# Fitting a nanobody to a charged face of a HAD family hydrolase

A surface crowded with charges is awkward to bind: polar groups give up water as an interface forms, and they need partners to repay that cost. The site on this bacterial HAD family hydrolase is mostly helical, and mixes arginines and acidic residues with nonpolar side chains. All structures and binding effects here are computed, and would need experiments to confirm them.

Target sequence: MIRALIFDFDGLILETEEPIYRSWKEVYEARGVALPFELWVKTVGSSNQAFHPQRYLEQRLGAPLPQDVLDRRIARRVELVLAEPLMPGVADLAEAARAQGMKVGVASSSSRDWVRGHLERLGIVDLIDCLRTRDDVEHVKPDPDLYLASLDCLGVAAGEAVAIEDSPNGITAAKSAGLRCVVVPNSITAGLDLSQADLRLTSLADVTLPQLLERLGQTK

Starting nanobody: EVQLVESGGGLVQAGGSLRLSCAASGFTFSESLMYWYRQAPGKQRVVVASILKDGFTFYSNSVKGRFTISRDNAKNTVYLQMNSLKPEDTAVYYCARVYAGEDYHAIHWGQGTQVTVSS

Structure prediction before any mutation:
């Protein structure tokens, strides 16, 4: 019996990765250089990154980027993230879960200040029974620590919770903690290996809570 | 603890002016990126203006030419001078500090101050 939903944040509740790409793409294009999407995807998906957008552009230009350009890129990234709405279906699913007496958690590799600041902006912080972030654990995803801490905070067993994720690292963390895992890819993660998830959806707006739980009961 | 306290909001007639202030503490203000945002009823928070640590500024198109952001590092304060106010400028205005490092990010919001522009 499922008693809790535990949401990832970055790329699931809020699109935070495409704004980073776009902020760099604008800097590249202002200087006549294309930013290859394929190289960008490698940056997002790897802790041991082979592609560094600043270094790559500086090598192509033969000169360092001015500090004011770098500062404006950071500001632009923030502007783009703060223009992003709540991802479709997140609020409806969380509200439906709470209406049935289920608990709602958030488990994020980002800082508490970042995650809570956005949850407040998006108007959904009161839907969240438990927030666990990098500030709460020794090791972030793909280690299971965030999901284990979330289960403890929510007072539920791993078999009673479903993780909702967008990325391979998040799926690994959830599965290692013993949760069933739904993946909802975004434009950055859609091409990555997401096969360890129990269920893949295009969007949370495509299901109701009863439909989601029914589909999970039919998998693996 | 990061604290941001906005003041200077209120009711003003269209065409009028207001000056918002944001008193900051709990971080190295002179090295920080500071922002003003606003949130109209039923809408999401959007950037209004920002000022970089070197004093470089930028503005949203809707306020460019009417609003001026400035900072006083000696007083740990950021300001927003709002001139030629329009009813569509009605919103809660938030001061924000954003830290975005390679592996750590944070947003700190003030409490907000209401600005109401009557026609």
């Amino acid at each position: 019996m499922i008693r809790a939903l535990i949401f990832d944040f970055d790329g699931l509740i809020l699109e935070t990765e495409e704004p980073i790409y776009r902020s760099w793409k604008e800097v590249y294009e202002a200087r006549g250089v294309a930013l290859p999407f394929e190289l960008w995807v490698k940056t997002v998906g790897s802790s041991n990154q082979a592609f560094h957008p600043q270094r790559y552009l500086e090598q192509r230009l033969g000169a360092p980027l001015p500090q004011d350009v770098l500062d404006r890129r950071i500001a632009r990234r923030v502007e783009l993230v703060l223009a992003e709405p709540l991802m479709p279906g997140v609020a409806d699913l969380a509200e439906a879960a709470r209406a049935q007496g289920m608990k709602v958690g958030v488990a994020s590799s980002s800082s508490r200040d970042w995650v809570r600041g956005h949850l407040e902006r998006l108007g959904i912080v009161d839907l969240i029974d438990c927030l666990r972030t990098r500030d709460d654990v020794e090791h972030v995803k793909p280690d299971p620590d965030l999901y284990l801490a979330s289960l403890d905070c929510l007072g539920v067993a791993a078999g009673e919770a479903v993780a909702i994720e967008d990325s391979p690292n998040g799926i690994t963390a959830a599965k290692s903690a013993g949760l069933r895992c739904v993946v909802v890819p975004n434009s950055i993660t859609a091409g990555l290996d997401l096969s360890q998830a129990d269920l893949r959806l295009t969007s949370l707006a495509d299901v109701t809570l009863p439909q989601l739980l029914e589909r999970l009961g039919q998998t693996k | 603890e990061v604290q941001l306290v906005e003041s200077g909001g209120g009711l003003v007639q269209a065409g009028g002016s207001l000056r918002l202030s944001c008193a900051a503490s709990g971080f190295t203000f002179s090295e920080s990126l500071m922002y003003w945002y606003r949130q109209a009823p039923g809408k999401q928070r959007v950037v209004v203006a920002s000022i970089l640590k070197d004093g470089f500024t930028f503005y949203s198109n809707s306020v460019k030419g009417r609003f001026t952001i400035s900072r006083d590092n000696a007083k740990n304060t950021v300001y927003l001078q709002m001139n030629s106010l329009k009813p569509e400028d009605t919103a809660v205005y938030y001061c924000a500090r954003v830290y975005a490092g390679e592996d750590y990010h944070a947003i700190h919001w003030g409490q907000g101050t209401q600005v109401t522009v009557s026609s």

Numbering runs sequentially along each chain, without an antibody scheme. The starting nanobody cannot be placed on the target with confidence.

## CDR3 positions 98 and 101

The first candidate, Val98Glu, is predicted to reduce affinity. Neither it nor the start has a dependable pose, so contacts cannot explain the result, though a carboxylate is generally costlier to bury than a valine. Val98 stays.

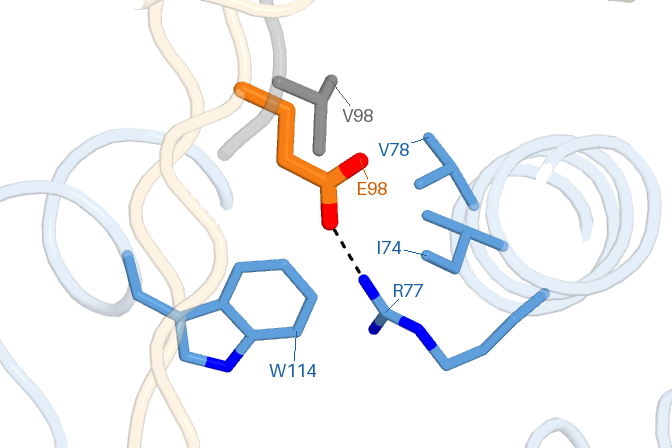
Val98Glu, with the old side chain in gray, the new one in orange, and target Ile74, Arg77, Val78 and Trp114 in blue. Only one of the repeated predictions is pictured each time, with dashes for its possible hydrogen bonds; the text goes by what most predictions agree on, which may be fewer bonds.

Computed affinity following Gly101Thr turns out higher. The nanobody now takes a defined position, with Thr101 grazing target Ile74 and Arg77. Such light contact suggests that part of the benefit comes from replacing a flexible glycine and steadying the loop. This becomes the best design so far.

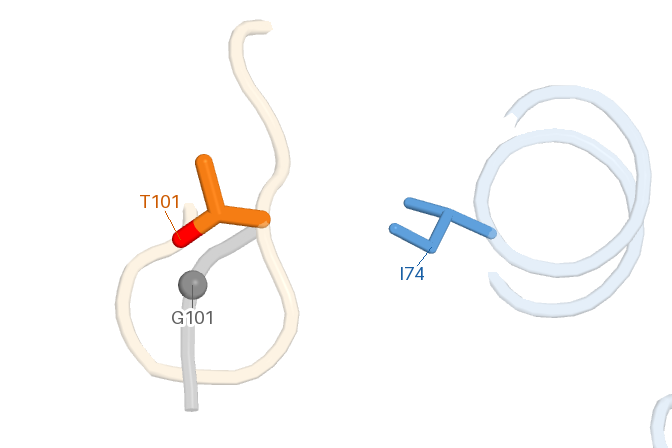
Gly101Thr, shown with target Ile74.

## The CDRs around target Ala75, Glu79 and Asp113

With Phe58Lys in CDR2, the binder's modelled hold on the target is much stronger. Phenylalanine only brushes target Glu79, whereas lysine forms a salt bridge with it, apparently outweighing the nearby like charge of target Arg76. Packing also appears elsewhere: binder Leu33 and Tyr35 meet target Val78, and binder Leu52 meets target Arg72. The mutation is carried forward.

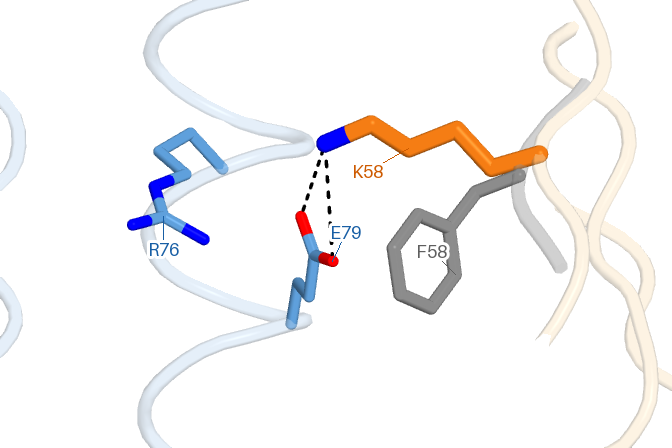
Phe58Lys, shown with target Arg76 and Glu79.

For Ala106Tyr in CDR3, we'd expect binding to be far weaker than that of the best design so far. Alanine rests against target Asp113, and with tyrosine there the complex is no longer reliably placed. A space that suits a methyl group probably cannot take a phenol ring. Ala106 stays.

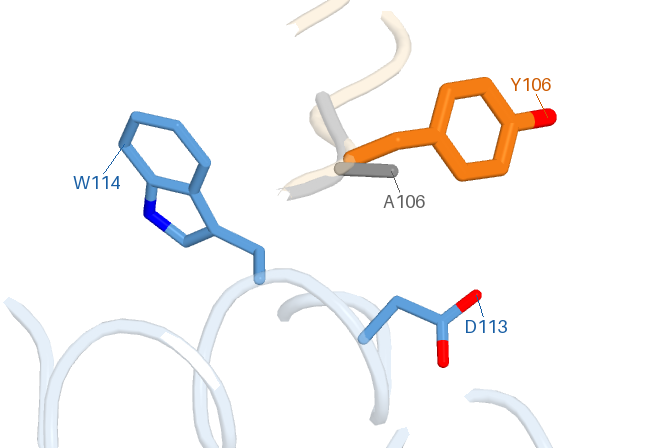
Ala106Tyr, shown with target Asp113 and Trp114.

The predicted change in binding for Leu33Asp, in CDR1, is an increase. Leucine lies against target Ala75 and Val78, while aspartate only skims Ala75, and binder Tyr35 loses its contact with Val78. These losses do not explain a gain. An added negative charge may suit the arginine-rich site, although Asp33 forms no salt bridge. The mutation is kept.

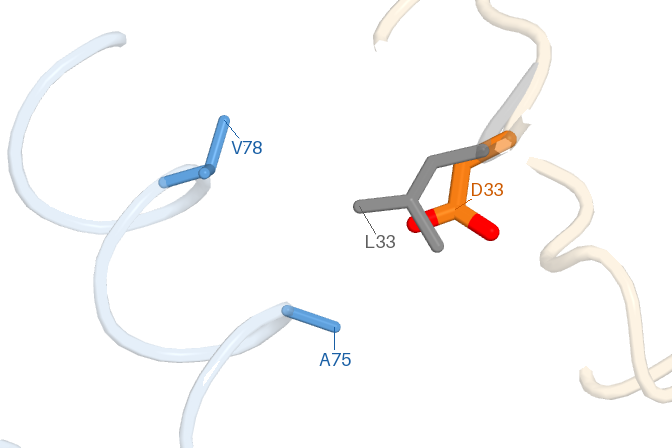
Leu33Asp, shown with target Ala75 and Val78.

## CDR2 along the target helix

The Lys58Thr candidate's computed affinity for the target decreases. Threonine makes no lasting contact, giving up both the packing and the salt bridge with target Glu79. Neither relief from the like charge of target Arg76 nor a new contact between binder Ile107 and target Leu82 makes up for it. Lysine outranks both phenylalanine and threonine, which suggests that this position needs a positive charge with reach. Lys58 stays.

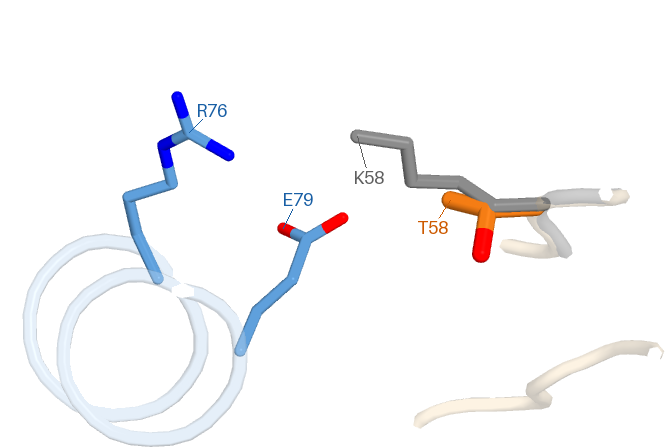
Lys58Thr, shown with target Arg76 and Glu79.

Phe56Met is predicted to be roughly neutral for affinity. Both side chains lie against target Arg72, so a flexible nonpolar chain seems to cover the arginine about as well as a ring does. The best design so far retains Phe56.

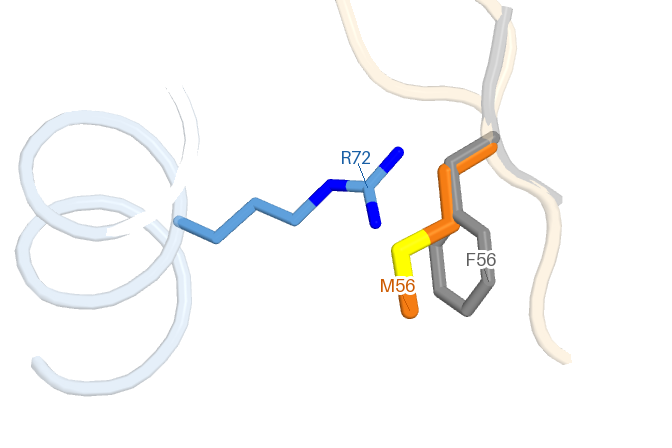
Phe56Met, shown with target Arg72.

## Tyrosines in CDR3 and CDR1

Modelled affinity following Tyr104Arg, in CDR3, turns out lower. Tyrosine sits against target Ser111 and hydrogen-bonds to target Asp113. Arginine could in principle pair with that aspartate, yet it finds no stable partner. The lost contacts may contribute, as may a poor fit of the guanidinium group to this already arginine-rich surface. Tyr104 stays.

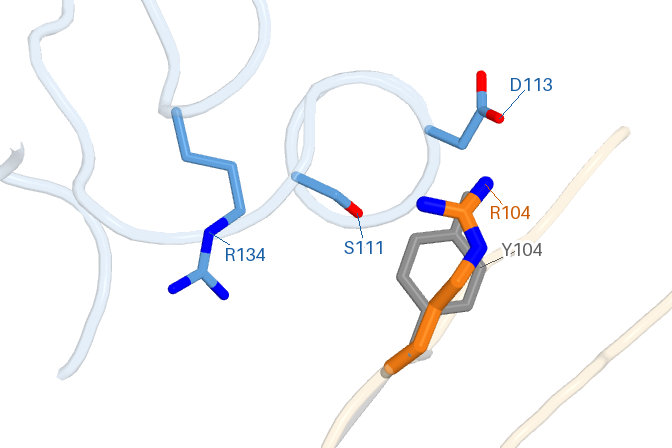
Tyr104Arg, shown with target Ser111, Asp113 and Arg134.

With Tyr35Arg in CDR1, the binder's predicted hold is far weaker. Tyrosine leans on target Leu82, while the arginine candidate has no trustworthy binding arrangement. Replacing an aromatic surface with a charge beside a nonpolar residue is a likely cause. Tyr35 stays.

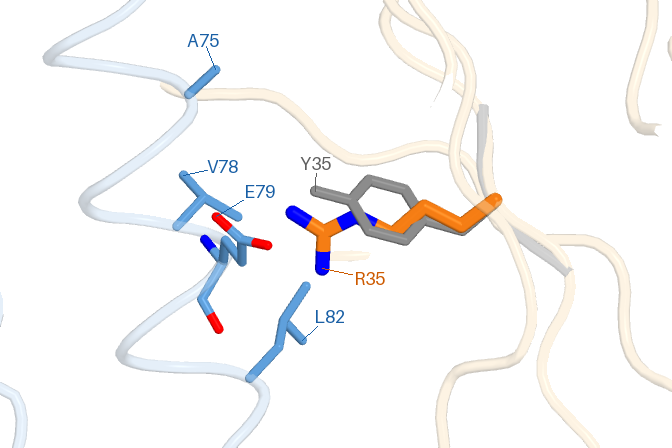
Tyr35Arg, laid onto the earlier design's pose, with target Ala75, Val78, Glu79 and Leu82.

## Facing target Asp71, Ile74 and Val78

For Ala100Pro in CDR3, we'd expect much weaker binding than from the best design so far. Alanine makes only glancing contact with target Ile74 and Val78, and proline packs more fully against both, so contacts do not account for the loss. Proline restricts the backbone and removes an amide hydrogen, either of which might disturb the loop. Ala100 stays.

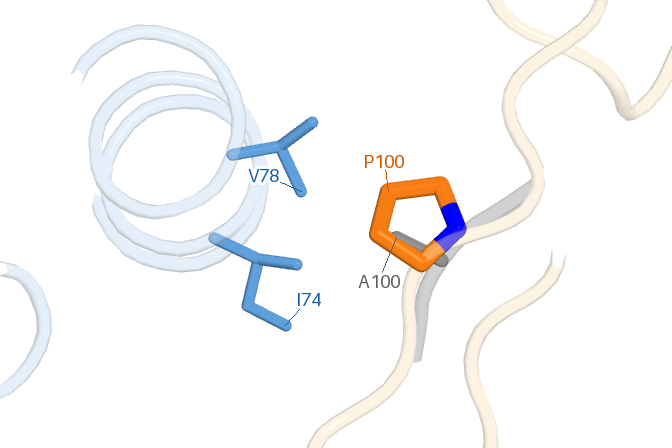
Ala100Pro, shown with target Ile74 and Val78.

The computed change in binding for Lys53Ser, in CDR2, is a large decrease. Lysine just reaches target Asp71, and serine has no persistent contact. That is little to lose for so large an effect. Longer-range attraction to the aspartate, or support for the shape of CDR2, may be involved. Lys53 stays.

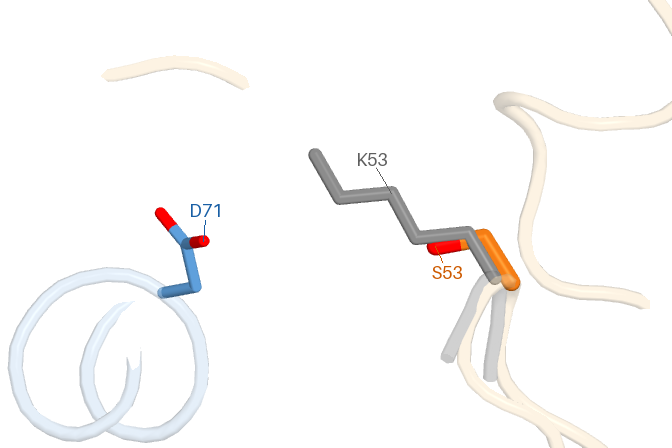
Lys53Ser, shown with target Asp71.

## CDR3 beside target Trp114

The Ile107Leu candidate's predicted affinity increases. Both residues make a backbone-to-backbone hydrogen bond with target Asp113 and nestle against target Trp114 and His118. Leucine also reaches target Gly117. Moving the branch one carbon outward seems to fit the shallow spot that a glycine leaves on a helix. Leu107 joins the best design so far.

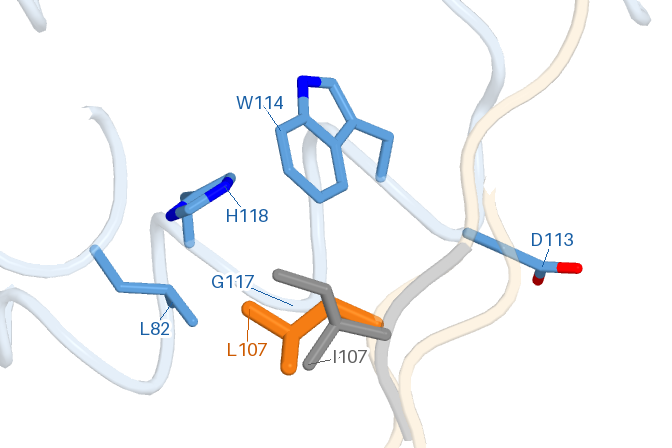
Ile107Leu, shown with target Leu82, Asp113, Trp114, Gly117 and His118.

Leu107Asn is predicted to reduce affinity sharply. Leucine's contacts with target Asp113, Trp114, Gly117 and His118 give way to a complex too uncertain to interpret. Asparagine is similar in shape but polar, and both leucine and isoleucine support a defined interface, so nonpolar character probably matters here. Leu107 stays.

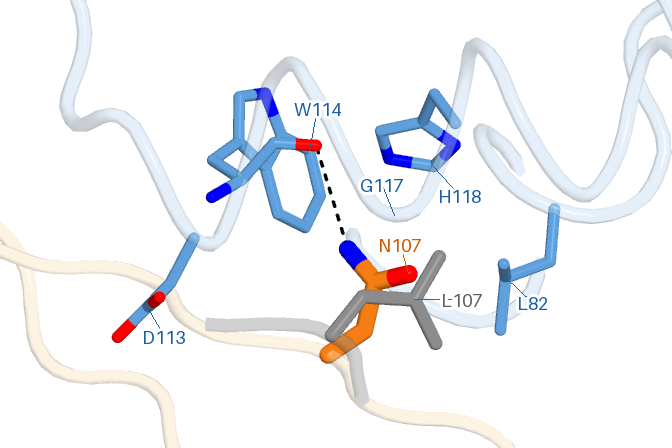
Leu107Asn, shown with target Leu82, Asp113, Trp114, Gly117 and His118.

## Facing target Ser111 and Arg72

Computed affinity following Tyr104Lys turns out about unchanged. Lysine keeps neither of tyrosine's contacts with target Ser111 and Asp113, and the backbone hydrogen bond from binder Asp103 to target Arg134 also disappears. Those contacts therefore look dispensable here, and losing tyrosine is not enough to explain Tyr104Arg. The difference could lie in arginine itself or in Leu107, which that candidate lacks. Tyr104 is retained.

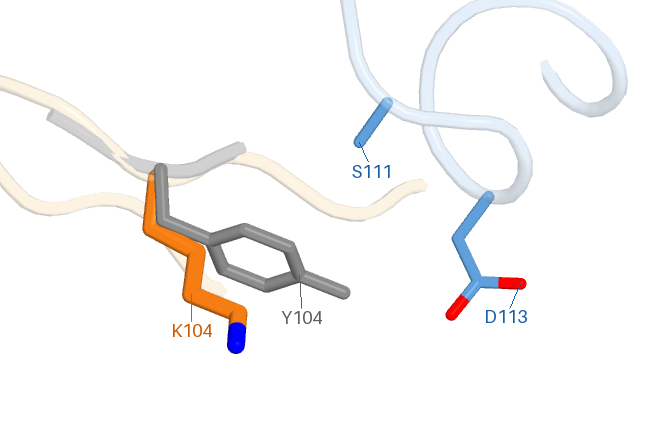
Tyr104Lys, shown with target Ser111 and Asp113.

With Phe56Trp in CDR2, the binder's modelled hold is essentially the same. The larger ring rests on target Arg72, as phenylalanine and methionine do. The position appears to accept various sizeable nonpolar side chains without rewarding extra area. Phe56 is retained.

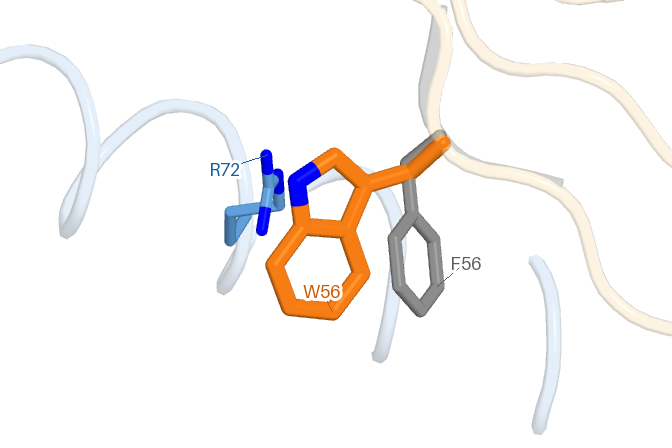
Phe56Trp, shown with target Arg72.

## The interface as a whole

The best design overall carries Leu33Asp, Phe58Lys, Gly101Thr and Ile107Leu. It ranks far above the start in predicted binding, and its interface is modelled with confidence.

Final nanobody: EVQLVESGGGLVQAGGSLRLSCAASGFTFSESDMYWYRQAPGKQRVVVASILKDGFTKYSNSVKGRFTISRDNAKNTVYLQMNSLKPEDTAVYYCARVYATEDYHALHWGQGTQVTVSS

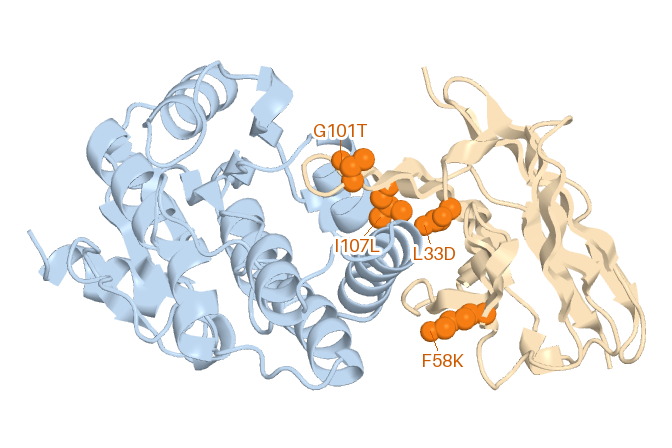
The whole final complex, with the target in pale blue, the binder in pale orange, and side chains that differ from the start as orange spheres.

The predictions favor a binder that pairs with the target's charges while covering the nonpolar surface between them. Along one target helix, binder Lys58 pairs with Glu79, binder Asp54 with Arg72, and binder Glu102 with Arg73, though only the first pair is probed by mutation. Binder Tyr35, Leu52 and Val98 cover target Leu82, Ala75 and Val78, respectively. Binder residues 103 to 109 carry the rest of the interface, including His105 against target Arg77 and Trp114, His108 against target Asp113, and framework Trp109 against target Gly117, Glu120 and Arg121.

On the binder, the favored side chains are a long, positive lysine at 58, a nonpolar leucine at 107, a small alanine at 106 and an aromatic tyrosine at 35. Thr101, Asp33 and Lys53 are also preferred, for reasons the contacts leave unclear. Position 56 accepts phenylalanine, methionine or tryptophan, and 104 accepts tyrosine or lysine. The predictions argue most strongly against bulk at 106, a polar amide at 107, arginine at 35, proline at 100 and serine at 53. They also disfavor glutamate at 98, arginine at 104 and giving up the lysine at 58.